The target is a DUF2023 domain-containing protein from Bacteroidales.

Target sequence: MVLCTLNKCYEPIAVERLESQKICFIKQEASDRCVNLYFGKPECIETIRLLVTRPLNQLSPEEDFILGTLLGYDICQQCKRFCSRKHP

Starting minibinder sequence: GPVMTVNIGGVRFHFFPDDDNFSIARYERNGKIRKLPVSSKFSSEEAYKKFKELLKAIDSDDDDVDFANLTAMQLFDALIKLVQ

Folding the sequences together gives this model.
């Protein structure tokens, strides 16, 4: 799965390219000027749809682990990050 | 600051303005930050092949990557092909 954070001025052309190629995606406001764009396989996007109900900096340790795994981060590093967040 | 940030395969790319295009200036993986060298315009297919080579080189921690500067939209189209 891919996560792009881009200036809102590029959102229309990015979305048009995703729609024209029938790629599953979700948009999320990141700031006044930026949008988060998640795209990839349907299974990944359905999972992210359940998670991105909150800003990324407010995800639980469990939600953050799922997101990091979908983005392809190293599993051992994701586990260390998860354990650190559960037991500071 | 970057005009576009991309997270894929455990790597974060940062793109910066360059006239009417964006250039890849750096990426980060496992806390390492590396600057990328410059630049030629590619077809969407050439851009896709170069991006796959870059991801393989980053995964192997290889410093010999010859990565050409891609526009953000060329990279975006390459990312679409990668997730299909």
């Amino acid at each position: 799965m891919v996560l792009c954070t881009l200036n809102k001025c590029y959102e229309p052309i990015a979305v048009e390219r995703l729609e024209s190629q029938k790629i599953c995606f979700i948009k999320q406001e990141a700031s006044d000027r930026c949008v988060n764009l998640y795209f990839g396989k349907p299974e990944c996007i359905e999972t992210i749809r359940l998670l991105v109900t909150r800003p990324l900096n407010q995800l639980s340790p469990e939600e953050d682990f799922i997101l990091g795994t979908l983005l392809g981060y190293d599993i051992c590093q994701q586990c260390k990050r998860f354990c650190s967040r559960k037991h500071p | 600051g970057p005009v576009m940030t991309v997270n894929i395969g455990g790597v974060r790319f940062h793109f910066f303005p360059d006239d009417d295009n964006f250039s890849i200036a750096r990426y980060e993986r496992n806390g390492k930050i590396r600057k990328l060298p410059v630049s030629s315009k590619f077809s969407s297919e050439e851009a896709y092949k170069k991006f796959k080579e870059l991801l393989k080189a980053i995964d192997s921690d290889d410093d010999d990557v010859d990565f050409a500067n891609l526009t953000a939209m060329q990279l975006f189209d390459a990312l679409i092909k990668l997730v299909q």

All structures here are generated by a model, and every effect on binding is predicted from those structures rather than measured.

Q: What happens when G9P puts proline into the loop after the binder's first strand?

A: The modelled interaction gets weaker. In the template, the best design so far, Gly9 forms a backbone hydrogen bond with target Leu71. Pro9 gives up that bond and rests against target Gly72 instead. Binder Gly10 also loses its backbone bond to target Leu71, binder Asn7 no longer leans on that leucine, and binder Asn30 loses its hydrogen bond to target Gln77. Proline has no backbone NH to donate and allows only a narrow range of backbone angles, so it probably distorts the turn. The template keeps Gly9.

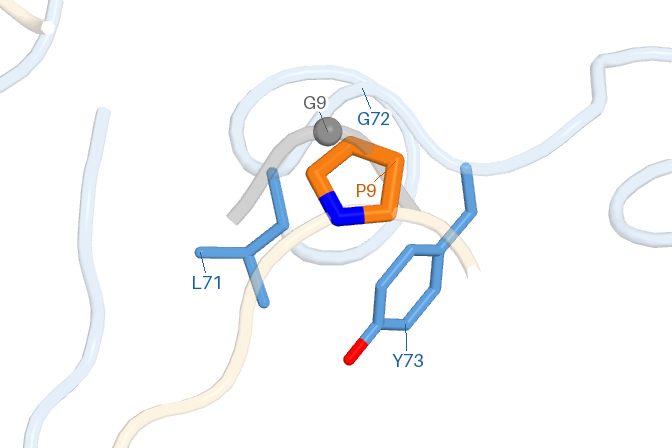
The G9P edit beside target Leu71, Gly72 and Tyr73, with the old side chain in gray, the new one in orange and target residues in blue. These views use one predicted model apiece and draw its polar contacts as dashes; the discussion ignores those that don't recur across predictions.

Q: How does the design respond to L79K, in the binder's second helix?

A: This variant is far less likely to bind, by the model. Leu79 lies against target Val2 and Phe39, both nonpolar. With lysine there, the model cannot place the binder with confidence, so there are no new contacts to read. A likely reason is that this patch is a poor home for a long, charged side chain, which pays heavily for leaving water unless it finds a polar partner. Leu79 stays.

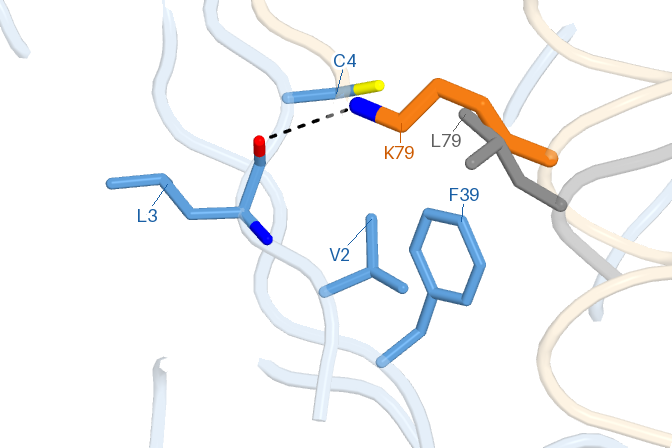
The L79K edit with target Val2, Leu3, Cys4 and Phe39.

Q: V6R places arginine in the binder's first strand. What is the effect?

A: It is expected to hurt badly. Val6 touches target Cys4, and it sits between binder Thr5 and Asn7, whose backbones hydrogen-bond to target Thr5 and Leu3. The two proteins thus pair strand to strand here. The arginine variant yields no reliable arrangement of the complex. Valine is compact and well suited to strands, whereas arginine would probably bring too much length and an unwelcome charge to this seam. The edit is dropped.

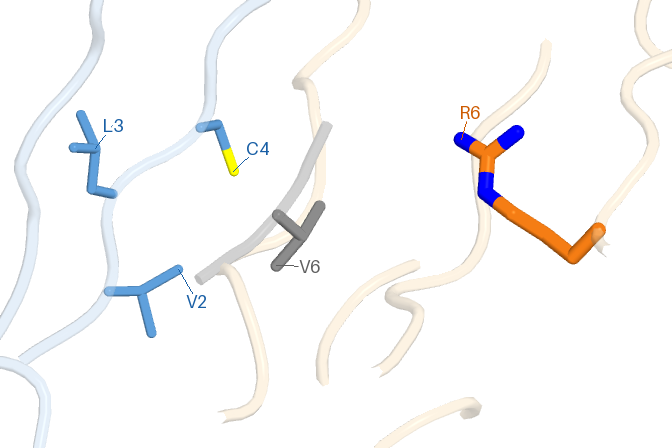
The V6R variant laid onto the template's pose, with target Val2, Leu3 and Cys4.

Q: What does G10Y do in the loop that follows that strand?

A: The result is a large predicted loss. Binder Gly10 uses its backbone to hydrogen-bond with target Leu71 and Gly72, while the Tyr10 variant settles into no trustworthy position on the target. Glycine can approach another chain closely and adopt backbone angles that strain other residues. An aromatic ring may interfere with either ability. The template is unchanged.

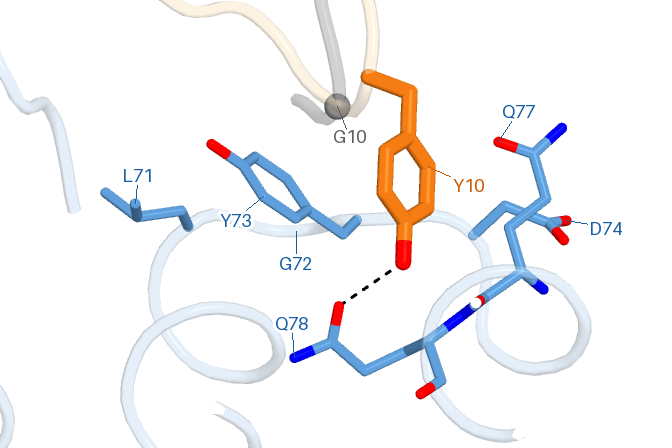
The G10Y edit with target Leu71, Gly72, Tyr73, Asp74, Gln77 and Gln78.

Q: And G10M, which offers a flexible side chain at the same position?

A: This variant is expected to be a weaker binder than the template. Met10 reaches target Gln77, but the backbone bonds that glycine made to target Leu71 and Gly72 are gone. Nearby, binder Asn7 loses both its contact with target Leu71 and its hydrogen bond to target Tyr73, and binder Ile8 parts from target Val2. The new contact seems a poor trade for loosening the end of the strand, and Gly10 remains.

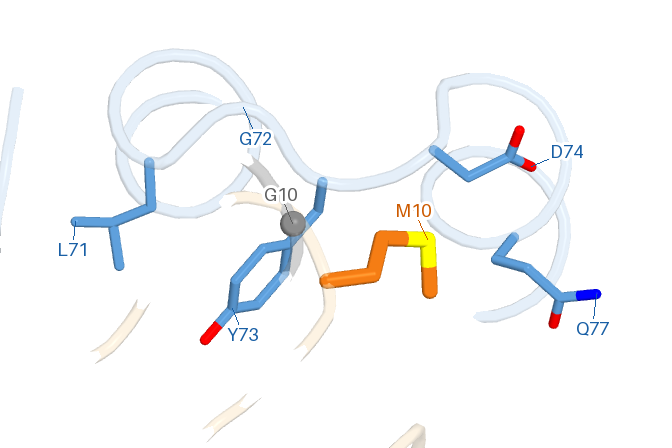
The G10M edit with target Leu71, Gly72, Tyr73, Asp74 and Gln77.

Q: How does F76N, in the binder's second helix, compare with the template?

A: Binding becomes less likely, by the model. Phe76 nestles among target Cys4, Ala14, Arg17, Leu18, Leu37 and Phe39, a largely hydrophobic site built from both helix and strands. The smaller, polar Asn76 keeps no consistent hold on any of them, and the binder shifts. Binder Met73 and Ile80 come away from target Arg17, and the bond from binder Asn30 to target Gln77 breaks. This suggests that the ring both fills the site and seats the helix around it. Phe76 is retained.

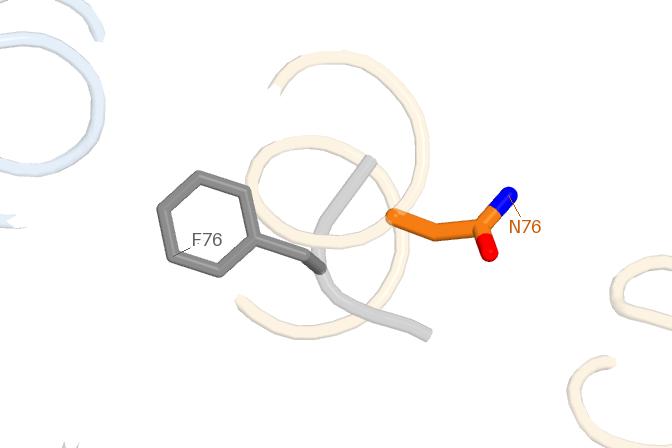
The F76N edit, with the template laid onto the variant's pose and no target residue near enough to draw.

Q: G10A adds just a methyl group to the binder's loop. What follows?

A: The edit is expected to hurt. Where Gly10 bonded to the backbone of target Leu71 and Gly72, the alanine variant leaves the model unsure of how the proteins meet. Since even a methyl group carries a cost, bulk alone is an unlikely explanation for the results at this position. The turn may need a backbone shape that only glycine adopts comfortably, and the template keeps it.

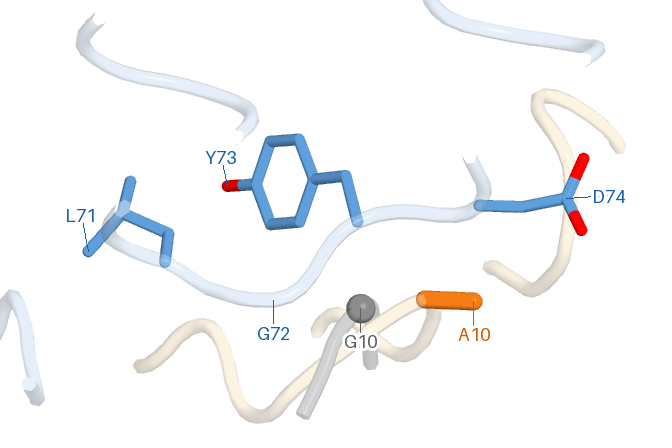
The G10A edit with target Leu71, Gly72, Tyr73 and Asp74.

Q: What comes of F22H, in the binder's third strand?

A: The modelled interaction stays about the same. Phe22 lies against target Tyr10, whereas the smaller, more polar His22 has no lasting contact with the target. Elsewhere, binder Met73 picks up target Ile13, and binder Val3 loses its backbone bond to target Asn7. These changes may offset one another, or the aromatic contact may simply contribute little. With no clear gain, the template keeps Phe22.

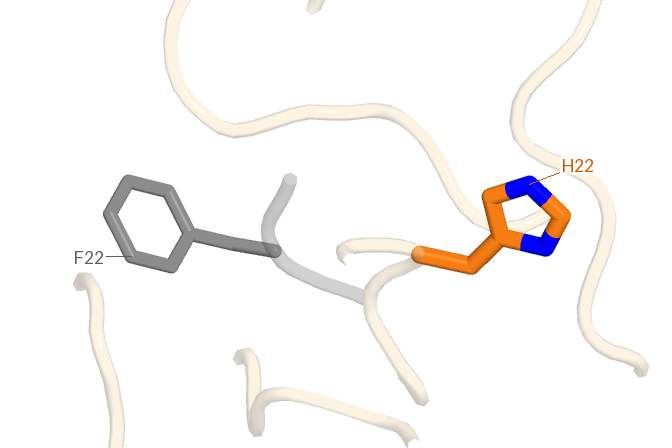
The F22H edit, with the template laid onto the variant's pose and no target residue close enough to show.

Q: How does the binder's loop take a polar ring, with G10H?

A: The prediction is a loss. His10 only grazes target Tyr73, Asp74 and Gln77, and glycine's backbone bonds to target Leu71 and Gly72 disappear. As with methionine, binder Asn7 lets go of target Leu71 and Tyr73, and binder Ile8 of target Val2. Binder Met73 gains a contact with target Ile13, evidently not enough to compensate. Small, flexible, aromatic and polar replacements have all fared worse, which fits a need for glycine itself. The edit is set aside.

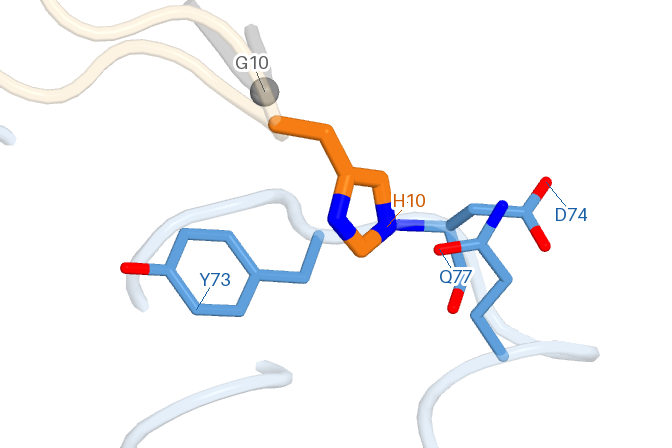
The G10H edit, with the template laid onto the variant's pose and target Tyr73, Asp74 and Gln77 drawn.

Q: F42L exchanges one hydrophobic residue for another in a different binder loop. What is the outcome?

A: This variant is expected to be a much stronger binder. Neither Phe42 nor Leu42 makes a persistent contact with the target, so the contacts do not explain the result. Leucine might fit better within the binder and help it hold its shape, but that is conjecture. F42L is carried forward, and this variant becomes the template.

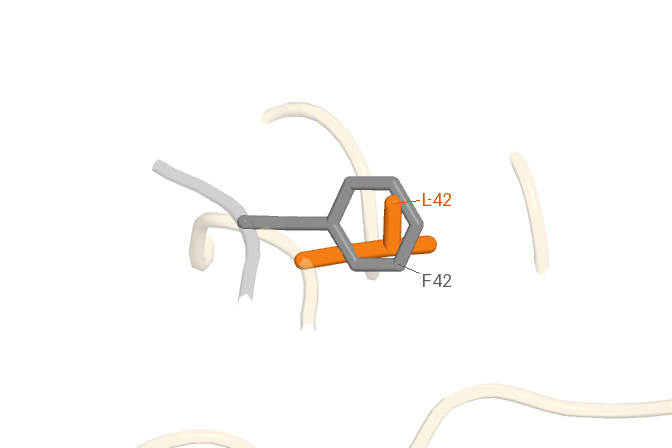
The F42L edit, with no target residue within drawing range.

Q: What does N7I do in the first strand of the new template?

A: The modelled interaction gets stronger. Binder Asn7 makes a backbone bond to target Leu3, touches target Leu71 and hydrogen-bonds to target Tyr73. Ile7 keeps the backbone bond and gives up the one to tyrosine, while its side chain fits against all three residues. Two leucines and an aromatic ring make a mostly nonpolar setting, which probably rewards hydrophobic contact more than it did the polar bond. Isoleucine's preference for strands may help too. The template now carries both F42L and N7I.

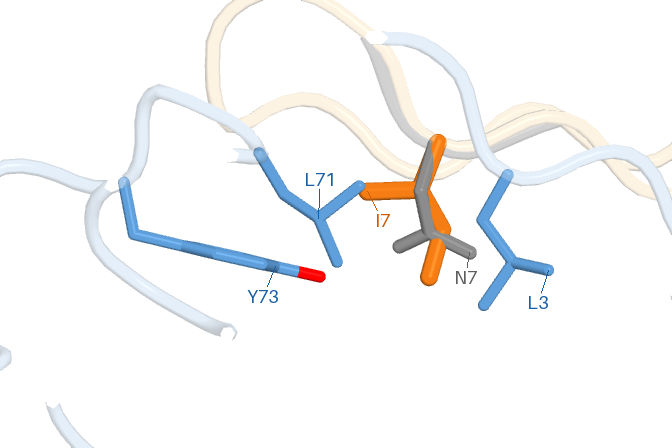
The N7I edit with target Leu3, Leu71 and Tyr73.

Q: Next door in the binder, V6A shortens a side chain. How does that fare?

A: The variant is much less likely to bind, by the model. Val6 sits against target Cys4, but Ala6 merely brushes target Val2, Leu3 and Cys4. A contact that the template makes between binder Ala72 and target Tyr10 also goes. Alanine probably leaves a gap and supports the strand less well. Taken with the arginine result, this points to a site that needs a nonpolar side chain of about valine's size. Val6 stays.

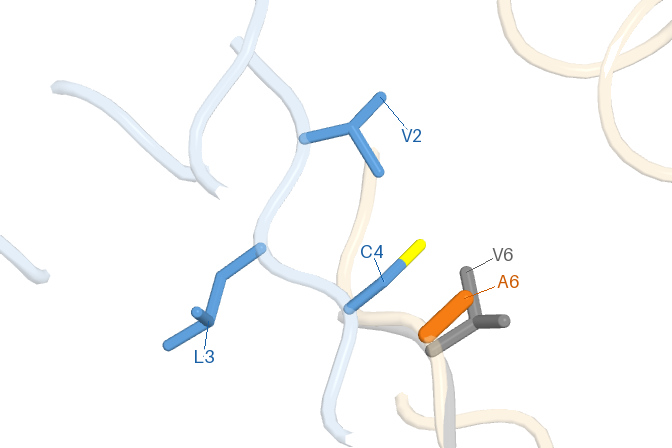
The V6A edit with target Val2, Leu3 and Cys4.

Q: What about I8T, which adds a hydroxyl group at the end of the binder's first strand?

A: It brings a large predicted loss. Ile8 touches target Val2. Thr8 still does so and adds a hydrogen bond to the backbone of target Met1, while binder Ala72 loses touch with target Tyr10. Threonine is smaller and more polar than isoleucine, so the likely cost is lost hydrophobic burial, which a bond to the very end of the target chain may do little to repay. The template keeps Ile8.

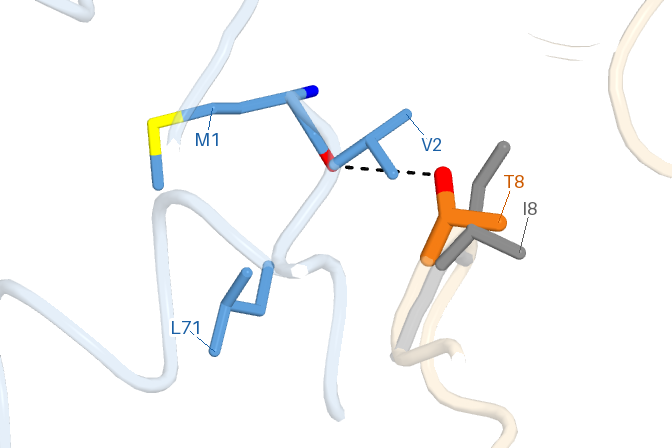
The I8T edit with target Met1, Val2 and Leu71.

Q: Q84K changes the binder's final residue. What does the model make of it?

A: It expects a weaker binder. Gln84 rests on target Ile23 and is tied to target Lys41 by a hydrogen bond involving backbone. Lys84 stays against Ile23 and now both touches and hydrogen-bonds to target Gln21, but the link to Lys41 is lost. That link may be the more useful one, and an added positive charge could be unwelcome near the target's lysine. Gln84 is kept.

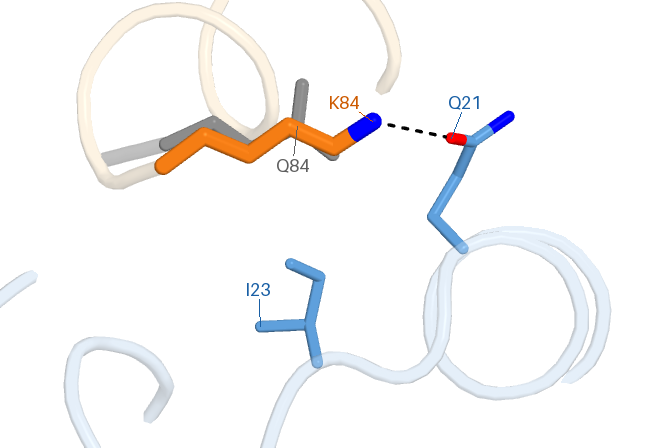
The Q84K edit with target Gln21 and Ile23.

Q: What is the effect of T71S, in the loop just before the binder's second helix?

A: Predicted binding is essentially unchanged. Neither Thr71 nor Ser71 engages the target consistently. Both are small residues with a hydroxyl group, so serine can plausibly do whatever threonine does within the binder. The template stays as it is.

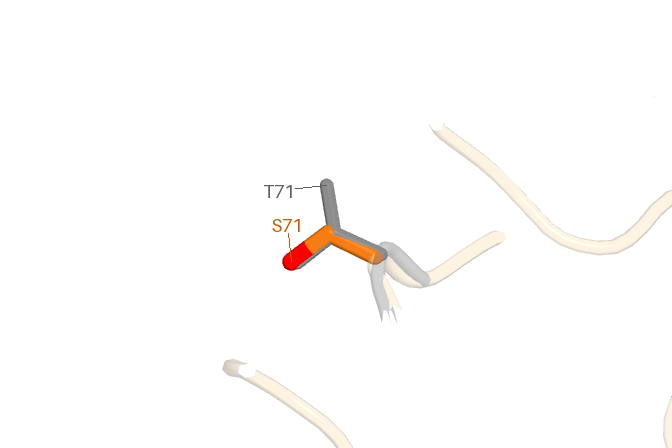
The T71S edit, with no target residue near enough to appear.

Q: How does L79Y, an aromatic ring in the binder's second helix, turn out?

A: The modelled interaction gets much weaker. In the current template, Leu79 contacts target Phe39. Tyr79 touches target Met1 and Val2 as well, and hydrogen-bonds to the backbone of Met1. Binder Phe22 also gains a contact with target Tyr10. Along the helix, however, binder Ala72, Met73 and Ile80 lose their respective contacts with target Tyr10, Ile13 and Arg17. The larger ring probably props the helix out of its seat, so its own extra contacts come at the expense of its neighbours. Like lysine, tyrosine is longer and more polar than leucine, and Leu79 remains.

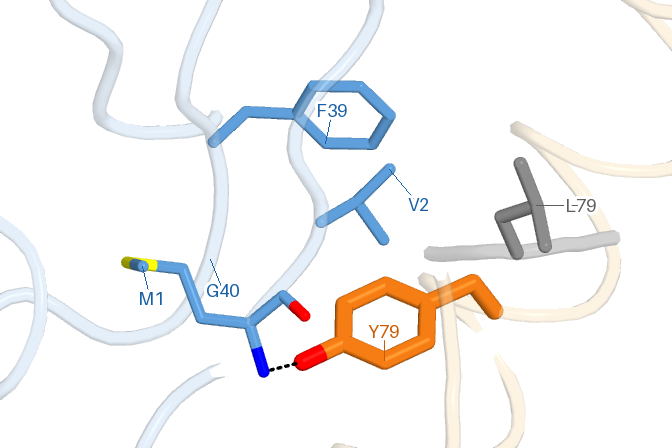
The L79Y edit, with the template laid onto the variant's pose and target Met1, Val2, Phe39 and Gly40 drawn.

The best design overall combines F42L and N7I. It is expected to be a much stronger binder than the starting design, and its interface is modelled with confidence.

Final sequence: GPVMTVIIGGVRFHFFPDDDNFSIARYERNGKIRKLPVSSKLSSEEAYKKFKELLKAIDSDDDDVDFANLTAMQLFDALIKLVQ

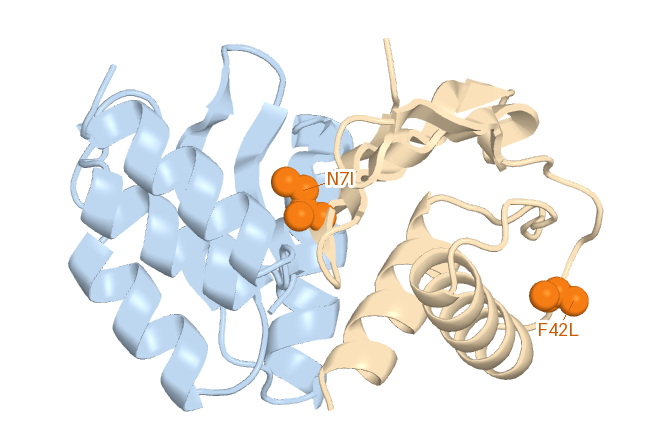
The whole final complex, with the target in pale blue, the binder in pale orange and the side chains that differ from the start as orange spheres.

For this target, the predictions favor a binder that pairs a strand with the target's first strand and lays a helix over the neighbouring hydrophobic surface. In the binder's strand, Thr5 and Ile7 supply backbone bonds, while branched, nonpolar side chains provide the fit: Val6 against target Cys4, Ile7 against target Leu3, Leu71 and Tyr73, and Ile8 against target Val2. The following turn does best with glycine at positions 9 and 10, where the backbone meets target Leu71 and Gly72.

In the binder's helix, the predictions favor a large hydrophobic ring at position 76 and a medium-sized aliphatic residue at 79, with glutamine preferred over lysine at the chain end. Binder Met73, Ile80 and Val83 extend the nonpolar face, and Asp77 forms a salt bridge with target Arg17, though none of these was edited. Away from the interface, leucine at binder position 42 is strongly favored over phenylalanine, for reasons that remain unclear.

The predictions argue against proline at binder position 9, any side chain at 10, a shortened side chain at 6, and charged or polar replacements at 6, 8, 76 and 79. They also discourage adding a hydrogen bond or an extra contact when it costs hydrophobic fit or disturbs the backbone pairing.